Fitting a minibinder to a partly hydrophobic site on a DUF4817 domain

The site on this DUF4817 domain-containing protein from Tetranychus urticae mixed two kinds of chemistry. Its helices exposed aliphatic and aromatic side chains, while the adjoining loops offered charges and backbone groups. A binder had to cover the greasy surface without leaving buried polar groups unpaired. All structures and outcomes here were computed, and no binding was measured.

Target sequence: MYALPNLTPSEAFLNMTLHQRIYFVTAYYKAKKNLQGAIAILRQEYPNIVLPPNRELLLLVSEFEATGTIELNDLKD

Starting binder, 73 residues: SEEEREKLRKFLKKEIEVRKKALEKIKEKYGEDSKEYKSFKAGILILVNLYNQGELDYPENMFEELEKRLAAL

Modelled complex:
């Protein structure tokens, strides 16, 4: 498991919808756990998406890998 | 081998079924509008996507975390 004691989510991460988060994690495994490949797949579906920093995308994957869930407490919608 | 791949595919399908049953318990405890329900369902949807794509390289420790969540219900 991981811990991020000083992380504040970026605005771009807060704006990722639940569907976009699901799609990204799925794309990560489709790209054989390659972050840049997953980003390319995500942008094929969401060409205009403003992506959060890489560390936040990897944290999303790590949460899924650790818990089988995707954290939703920070979603506005 | 094809036999090993088929065994792994069956394991993932069974894991999804177990998690769907756990989701119903989470629905009963927290309600389907809850973030707990939506968060757990999102994880199941990812597993379903991986199963449909033939991806068998999923996190091996997720079953342990599921057991902890079920014990808390």

The binder met the target mainly through its second helix, the following loop and its third helix. Each step introduced mutations into the template, meaning the best design so far, and was compared with it.

In step 1, K35→I with M62→I greatly weakened predicted binding. K35 had only grazed target L75, while M62 had rested against target F64 and E65. The variant could not be placed reliably on the target, so neither the lost charge nor the branched replacement for methionine could be singled out.

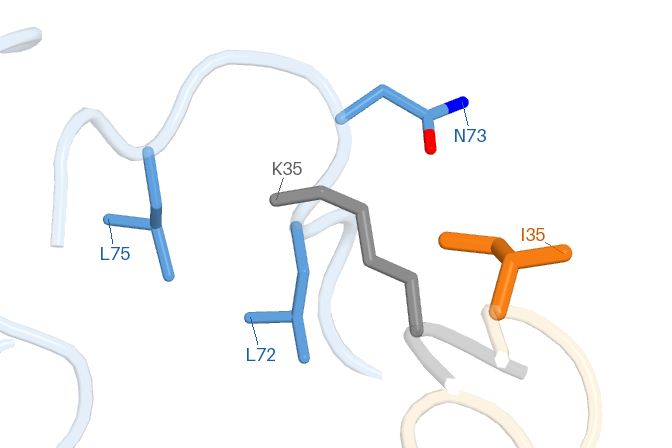
K35→I overlaid on the earlier pose near target L72, N73 and L75, with the old side chain gray, the new one orange and target residues blue. Each close-up shows one of several predicted models, with close polar atoms joined by dashes; the description keeps to bonds found in a majority of the models.

In step 2, the L50→S variant was predicted to be a much worse binder than the template. L50, in helix 2, had lain against target Y29, and with serine no dependable complex emerged. A small hydroxyl side chain probably could not replace leucine's cover of the aromatic ring.

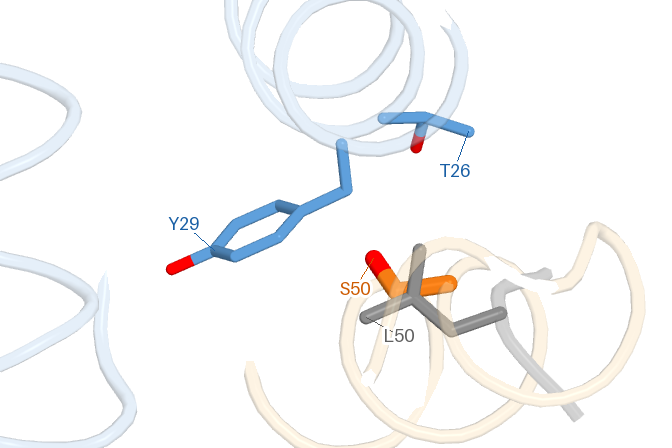
L50→S overlaid on the earlier pose near target T26 and Y29.

For step 3, F40→D with E65→K, computed affinity fell sharply. F40 had packed against target T69, and the binder's E65, in helix 3, had just brushed target A66. The binding mode became uncertain. Putting a carboxylate in place of a packed ring seemed the likelier cause, though it was not tested alone.

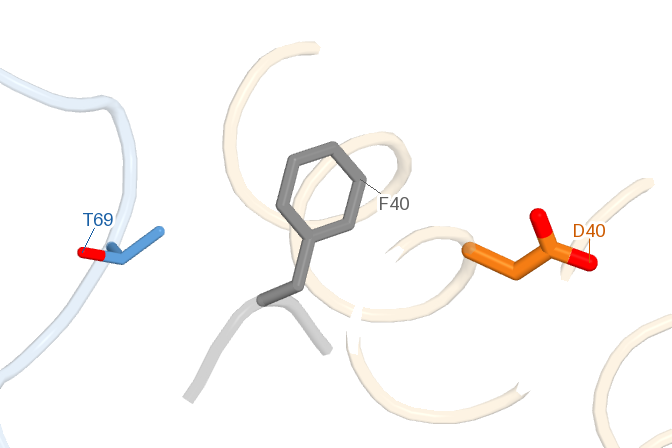
F40→D overlaid on the earlier pose near target T69.

When G43→V was introduced in step 4, modelled binding declined steeply. This helix 2 glycine had sat close to target F64, G68 and T69, scarcely touching them, and the valine variant found no convincing fit. Glycine probably allowed a close approach that valine obstructed.

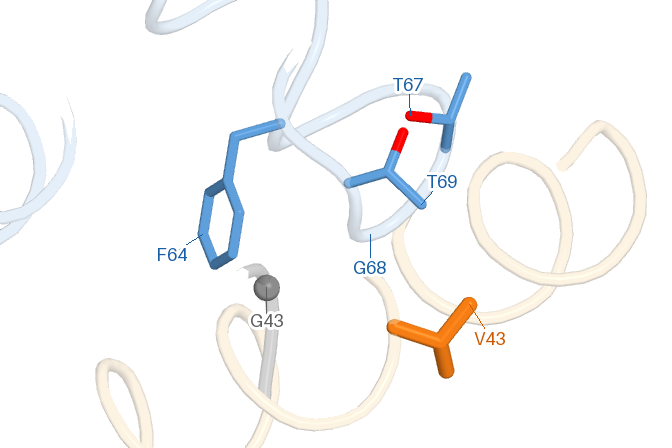
G43→V overlaid on the earlier pose near target F64, T67, G68 and T69.

For step 5, the prediction was that E15→Q, Y58→F and M62→I together strengthened binding. In the binder's loop, F58 settled against target Y29, where tyrosine had made no lasting contact. I62 kept methionine's contacts with target F64 and E65, and position 15 stayed off the target. Elsewhere, K35 gained a hydrogen bond to the backbone of target N73, while I46 left target I70 and P59 left target Y29. The new aromatic pairing was a plausible, unproven cause. All three mutations entered the template.

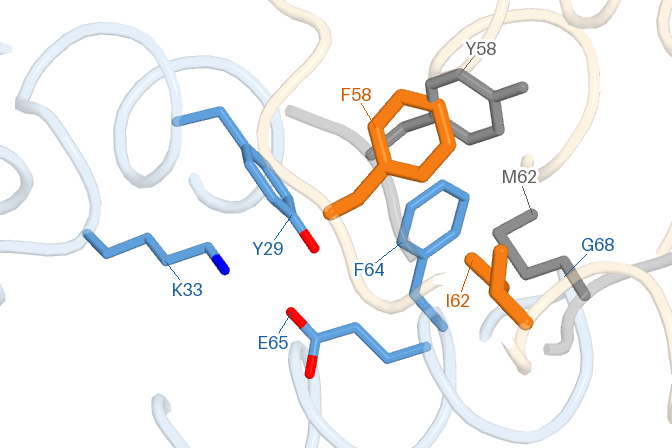
M62→I and Y58→F with target Y29, K33, F64, E65 and G68.

In step 6, I46→M with L47→I greatly weakened predicted binding. I46 had nestled among target I22, V25 and F64, with L47 also on F64, and the variant had no trustworthy placement. Both replacements were hydrophobic, suggesting that shape mattered on this patch as well.

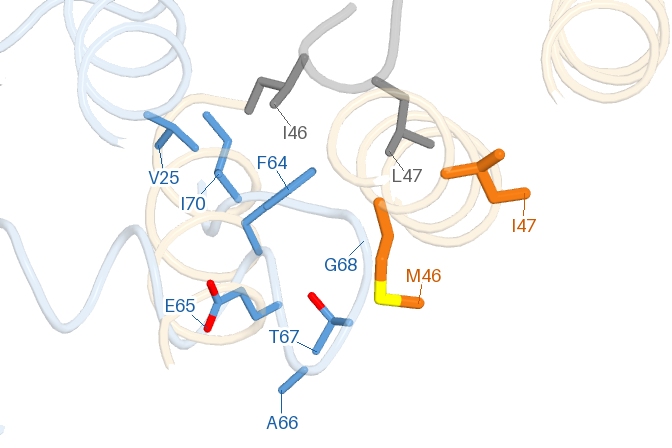
I46→M and L47→I overlaid on the earlier pose near target V25, F64 and I70.

In step 7, the variant with L45→W, F58→T and L66→T was a worse predicted binder than the template. Tryptophan reached target H19 and I22, where leucine had only skimmed I22, and position 66 remained marginal. T58 lost the contact with target Y29, and K35 let go of target N73. Those losses may have outweighed the added bulk at 45.

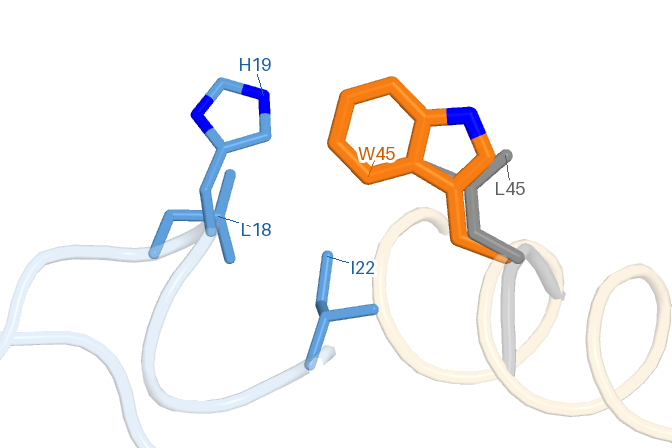
L45→W with target L18, H19 and I22.

For step 8, K38→E with E55→A, computed affinity fell. K38 had lightly touched target L72 and D77, whereas glutamate brushed only L72. In the loop, A55 met target K30 where E55 had met Y29, and D57 lost its backbone hydrogen bond to target K33. Both mutations were plausibly unhelpful electrostatically, adding an acid near the target's aspartate and removing one near its lysines.

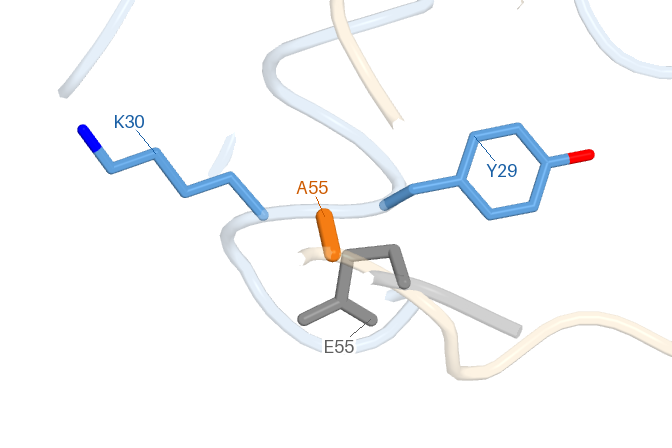
E55→A with target Y29 and K30.

When K38→R and L45→N were introduced in step 9, modelled binding declined severely. The old residues had made only glancing contacts, K38 with target L72 and D77 and L45 with target I22, yet the variant gave no reliable complex. Since arginine kept the charge, suspicion fell on the polar asparagine beside I22.

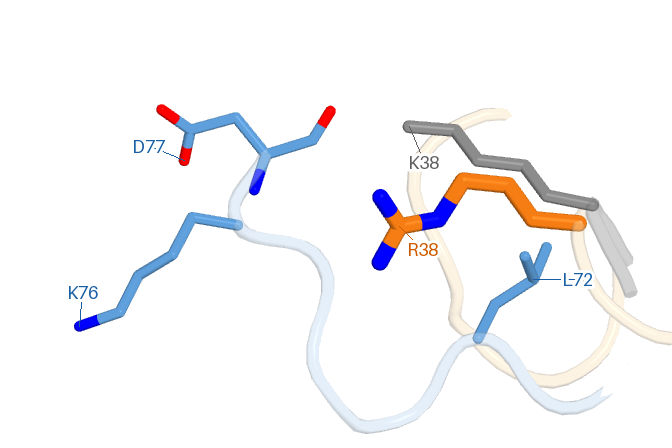
K38→R overlaid on the earlier pose near target L72, K76 and D77.

For step 10, the prediction was that L45→I with E65→R strengthened binding. Isoleucine packed against target I22, which leucine had merely grazed. The binder's R65 lay in light contact with target E65, a potentially better electrostatic match than two glutamates. S39 gained a backbone-to-backbone hydrogen bond with target I70, I46 regained I70 and E55 reached target K30, although K35 left target N73. The credit could not be divided, and both mutations were carried forward.

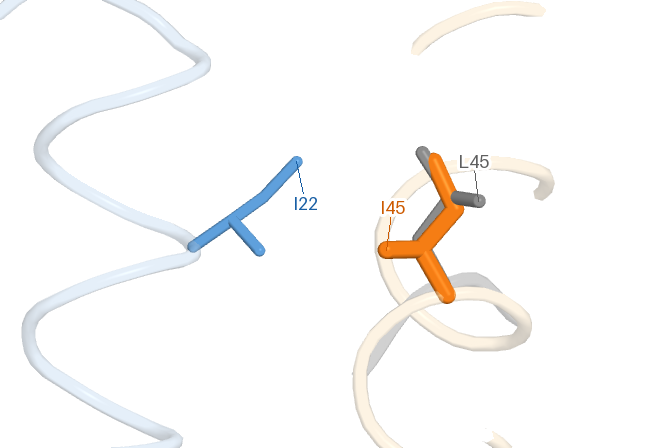
L45→I with target I22.

In step 11, K35→R, D57→E and I62→V weakened predicted binding. R35 stayed on target L72 but exchanged lysine's hydrogen bond to the backbone of L75 for one to N73. E57 lost aspartate's backbone hydrogen bond to target K33, and E55 slipped off K30. V62, like I62, rested on target E65. A looser binder loop may have been responsible, despite new contacts from P59 and R65.

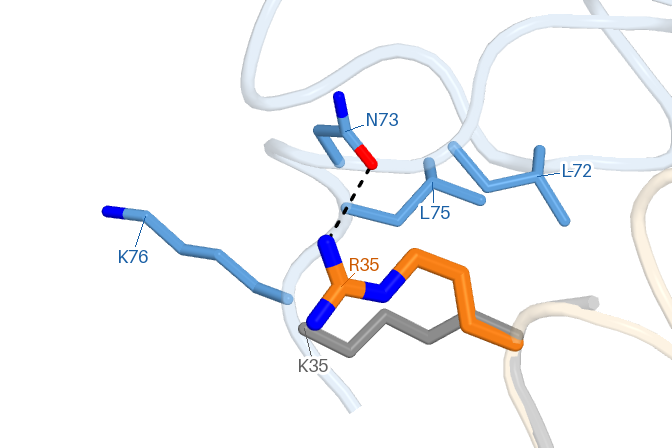
K35→R with target L72, N73, L75 and K76.

In step 12, the variant with R19→N and S39→Y was predicted to be a far worse binder. R19, in helix 1, had hardly reached target T67 and G68, whereas S39 had hydrogen-bonded to the backbone of target I70 and packed against L72. No credible placement remained. Tyrosine was probably too large for so close an approach, though the mutation at 19 may have contributed.

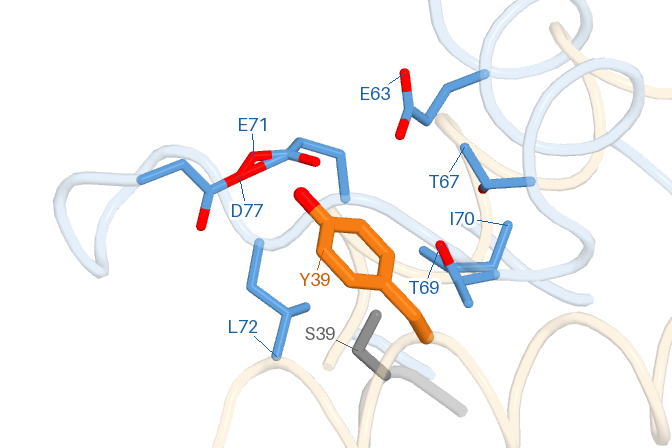
S39→Y overlaid on the earlier pose near target T69, I70, E71 and L72.

For step 13, R19→Y, N49→I and R65→F, computed affinity fell steeply. Both arginines had been peripheral, but N49 had packed against target T26 and hydrogen-bonded to it. The variant's position on the target was unresolved. Isoleucine's side chain could not supply that bond, which offered one possible explanation.

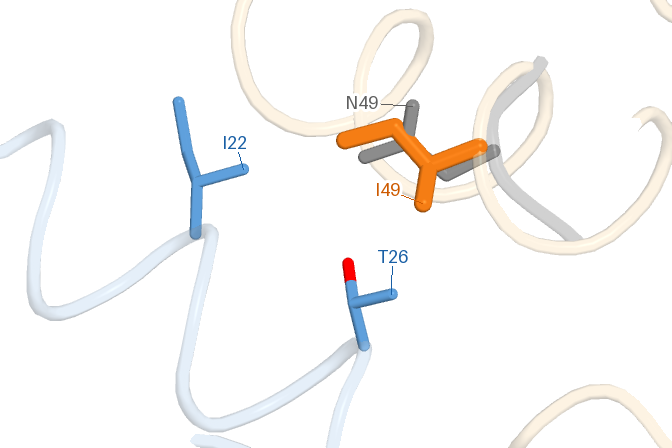
N49→I overlaid on the earlier pose near target I22 and T26.

When I62→M was introduced alone in step 14, modelled binding improved greatly. By then I62 packed only against target E65, and the restored methionine reached F64 as well. Its longer, flexible chain probably fitted the ring better. This suggested that step 5 had gained in spite of M62→I. The variant became the template.

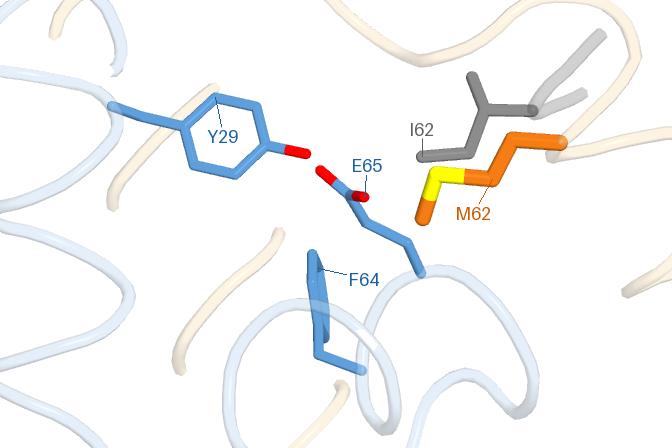
I62→M with target Y29, F64 and E65.

For step 15, the prediction was that K35→R, I45→R and L50→A weakened binding drastically. K35 had hydrogen-bonded to the backbone of target L72 and L75, I45 had covered I22, and L50 had spanned T26, Y29 and F64. No dependable complex formed. The result was consistent with the earlier losses involving a polar residue at 45 or a small one at 50, but isolated neither.

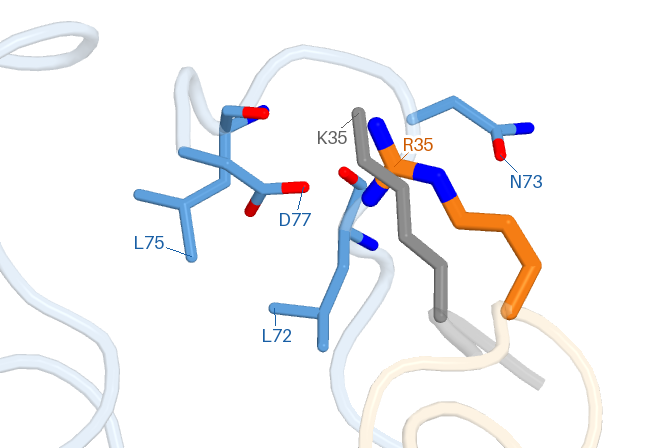
K35→R overlaid on the earlier pose near target L72, N73, L75 and D77.

In step 16, A42→G with L47→I weakened predicted binding. Without alanine's methyl group, position 42 only skimmed target I22 and I70. I47 still packed against target F64, but L50 lost that contact, and a new salt bridge from D57 to target K33 apparently did not compensate. The complex survived with I47, hinting that I46→M had been the more disruptive mutation in step 6.

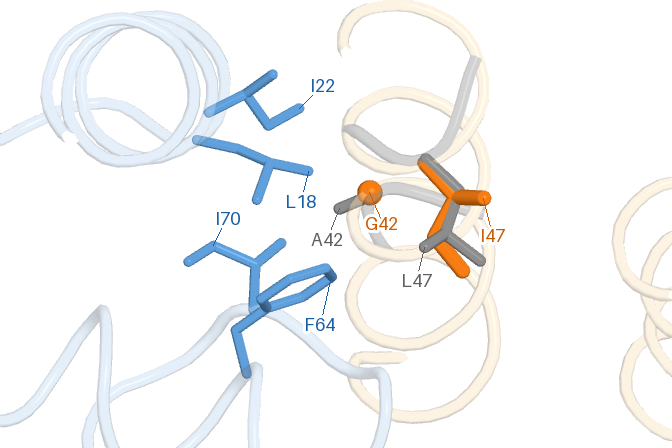
A42→G and L47→I with target L18, I22, F64 and I70.

The best design overall came from step 14. It carried E15→Q, L45→I, Y58→F and E65→R, had a confidently modelled interface, and was predicted to bind far better than the starting design.

Final binder: SEEEREKLRKFLKKQIEVRKKALEKIKEKYGEDSKEYKSFKAGIIILVNLYNQGELDFPENMFERLEKRLAAL

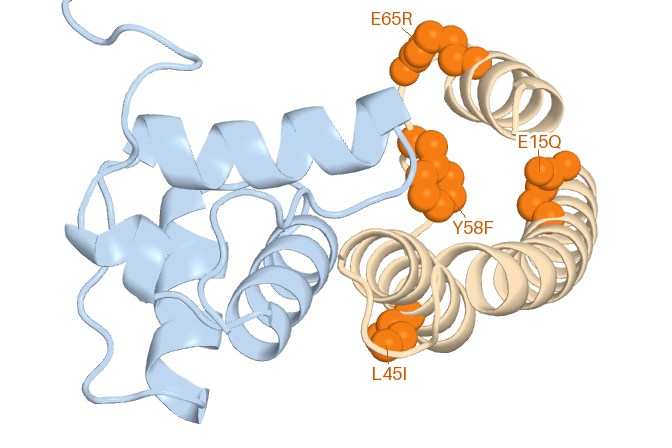
The final complex, with the target pale blue, the binder pale orange and side chains that differ from the start as orange spheres.

Overall, the predictions favored close hydrophobic cover of target I22, V25, Y29, F64 and I70, supplied by binder A42, I45, I46, L47, L50, F58 and M62. Single mutations gave the firmest evidence, supporting glycine at 43, leucine at 50 and methionine at 62. The other preferences were inferred from combined mutations and contacts.

Around that core, the predictions favored binder K35 and a small S39 hydrogen-bonding to the target's backbone between I70 and L75, N49 pairing with target T26, E55 and D57 beside the target's lysines, and R65 near target E65. They argued against bulk at 39 or 43, polar replacements at 40, 45 or 50, trimming the side chains at 42 or 58, and assuming that one hydrophobic shape could stand in for another.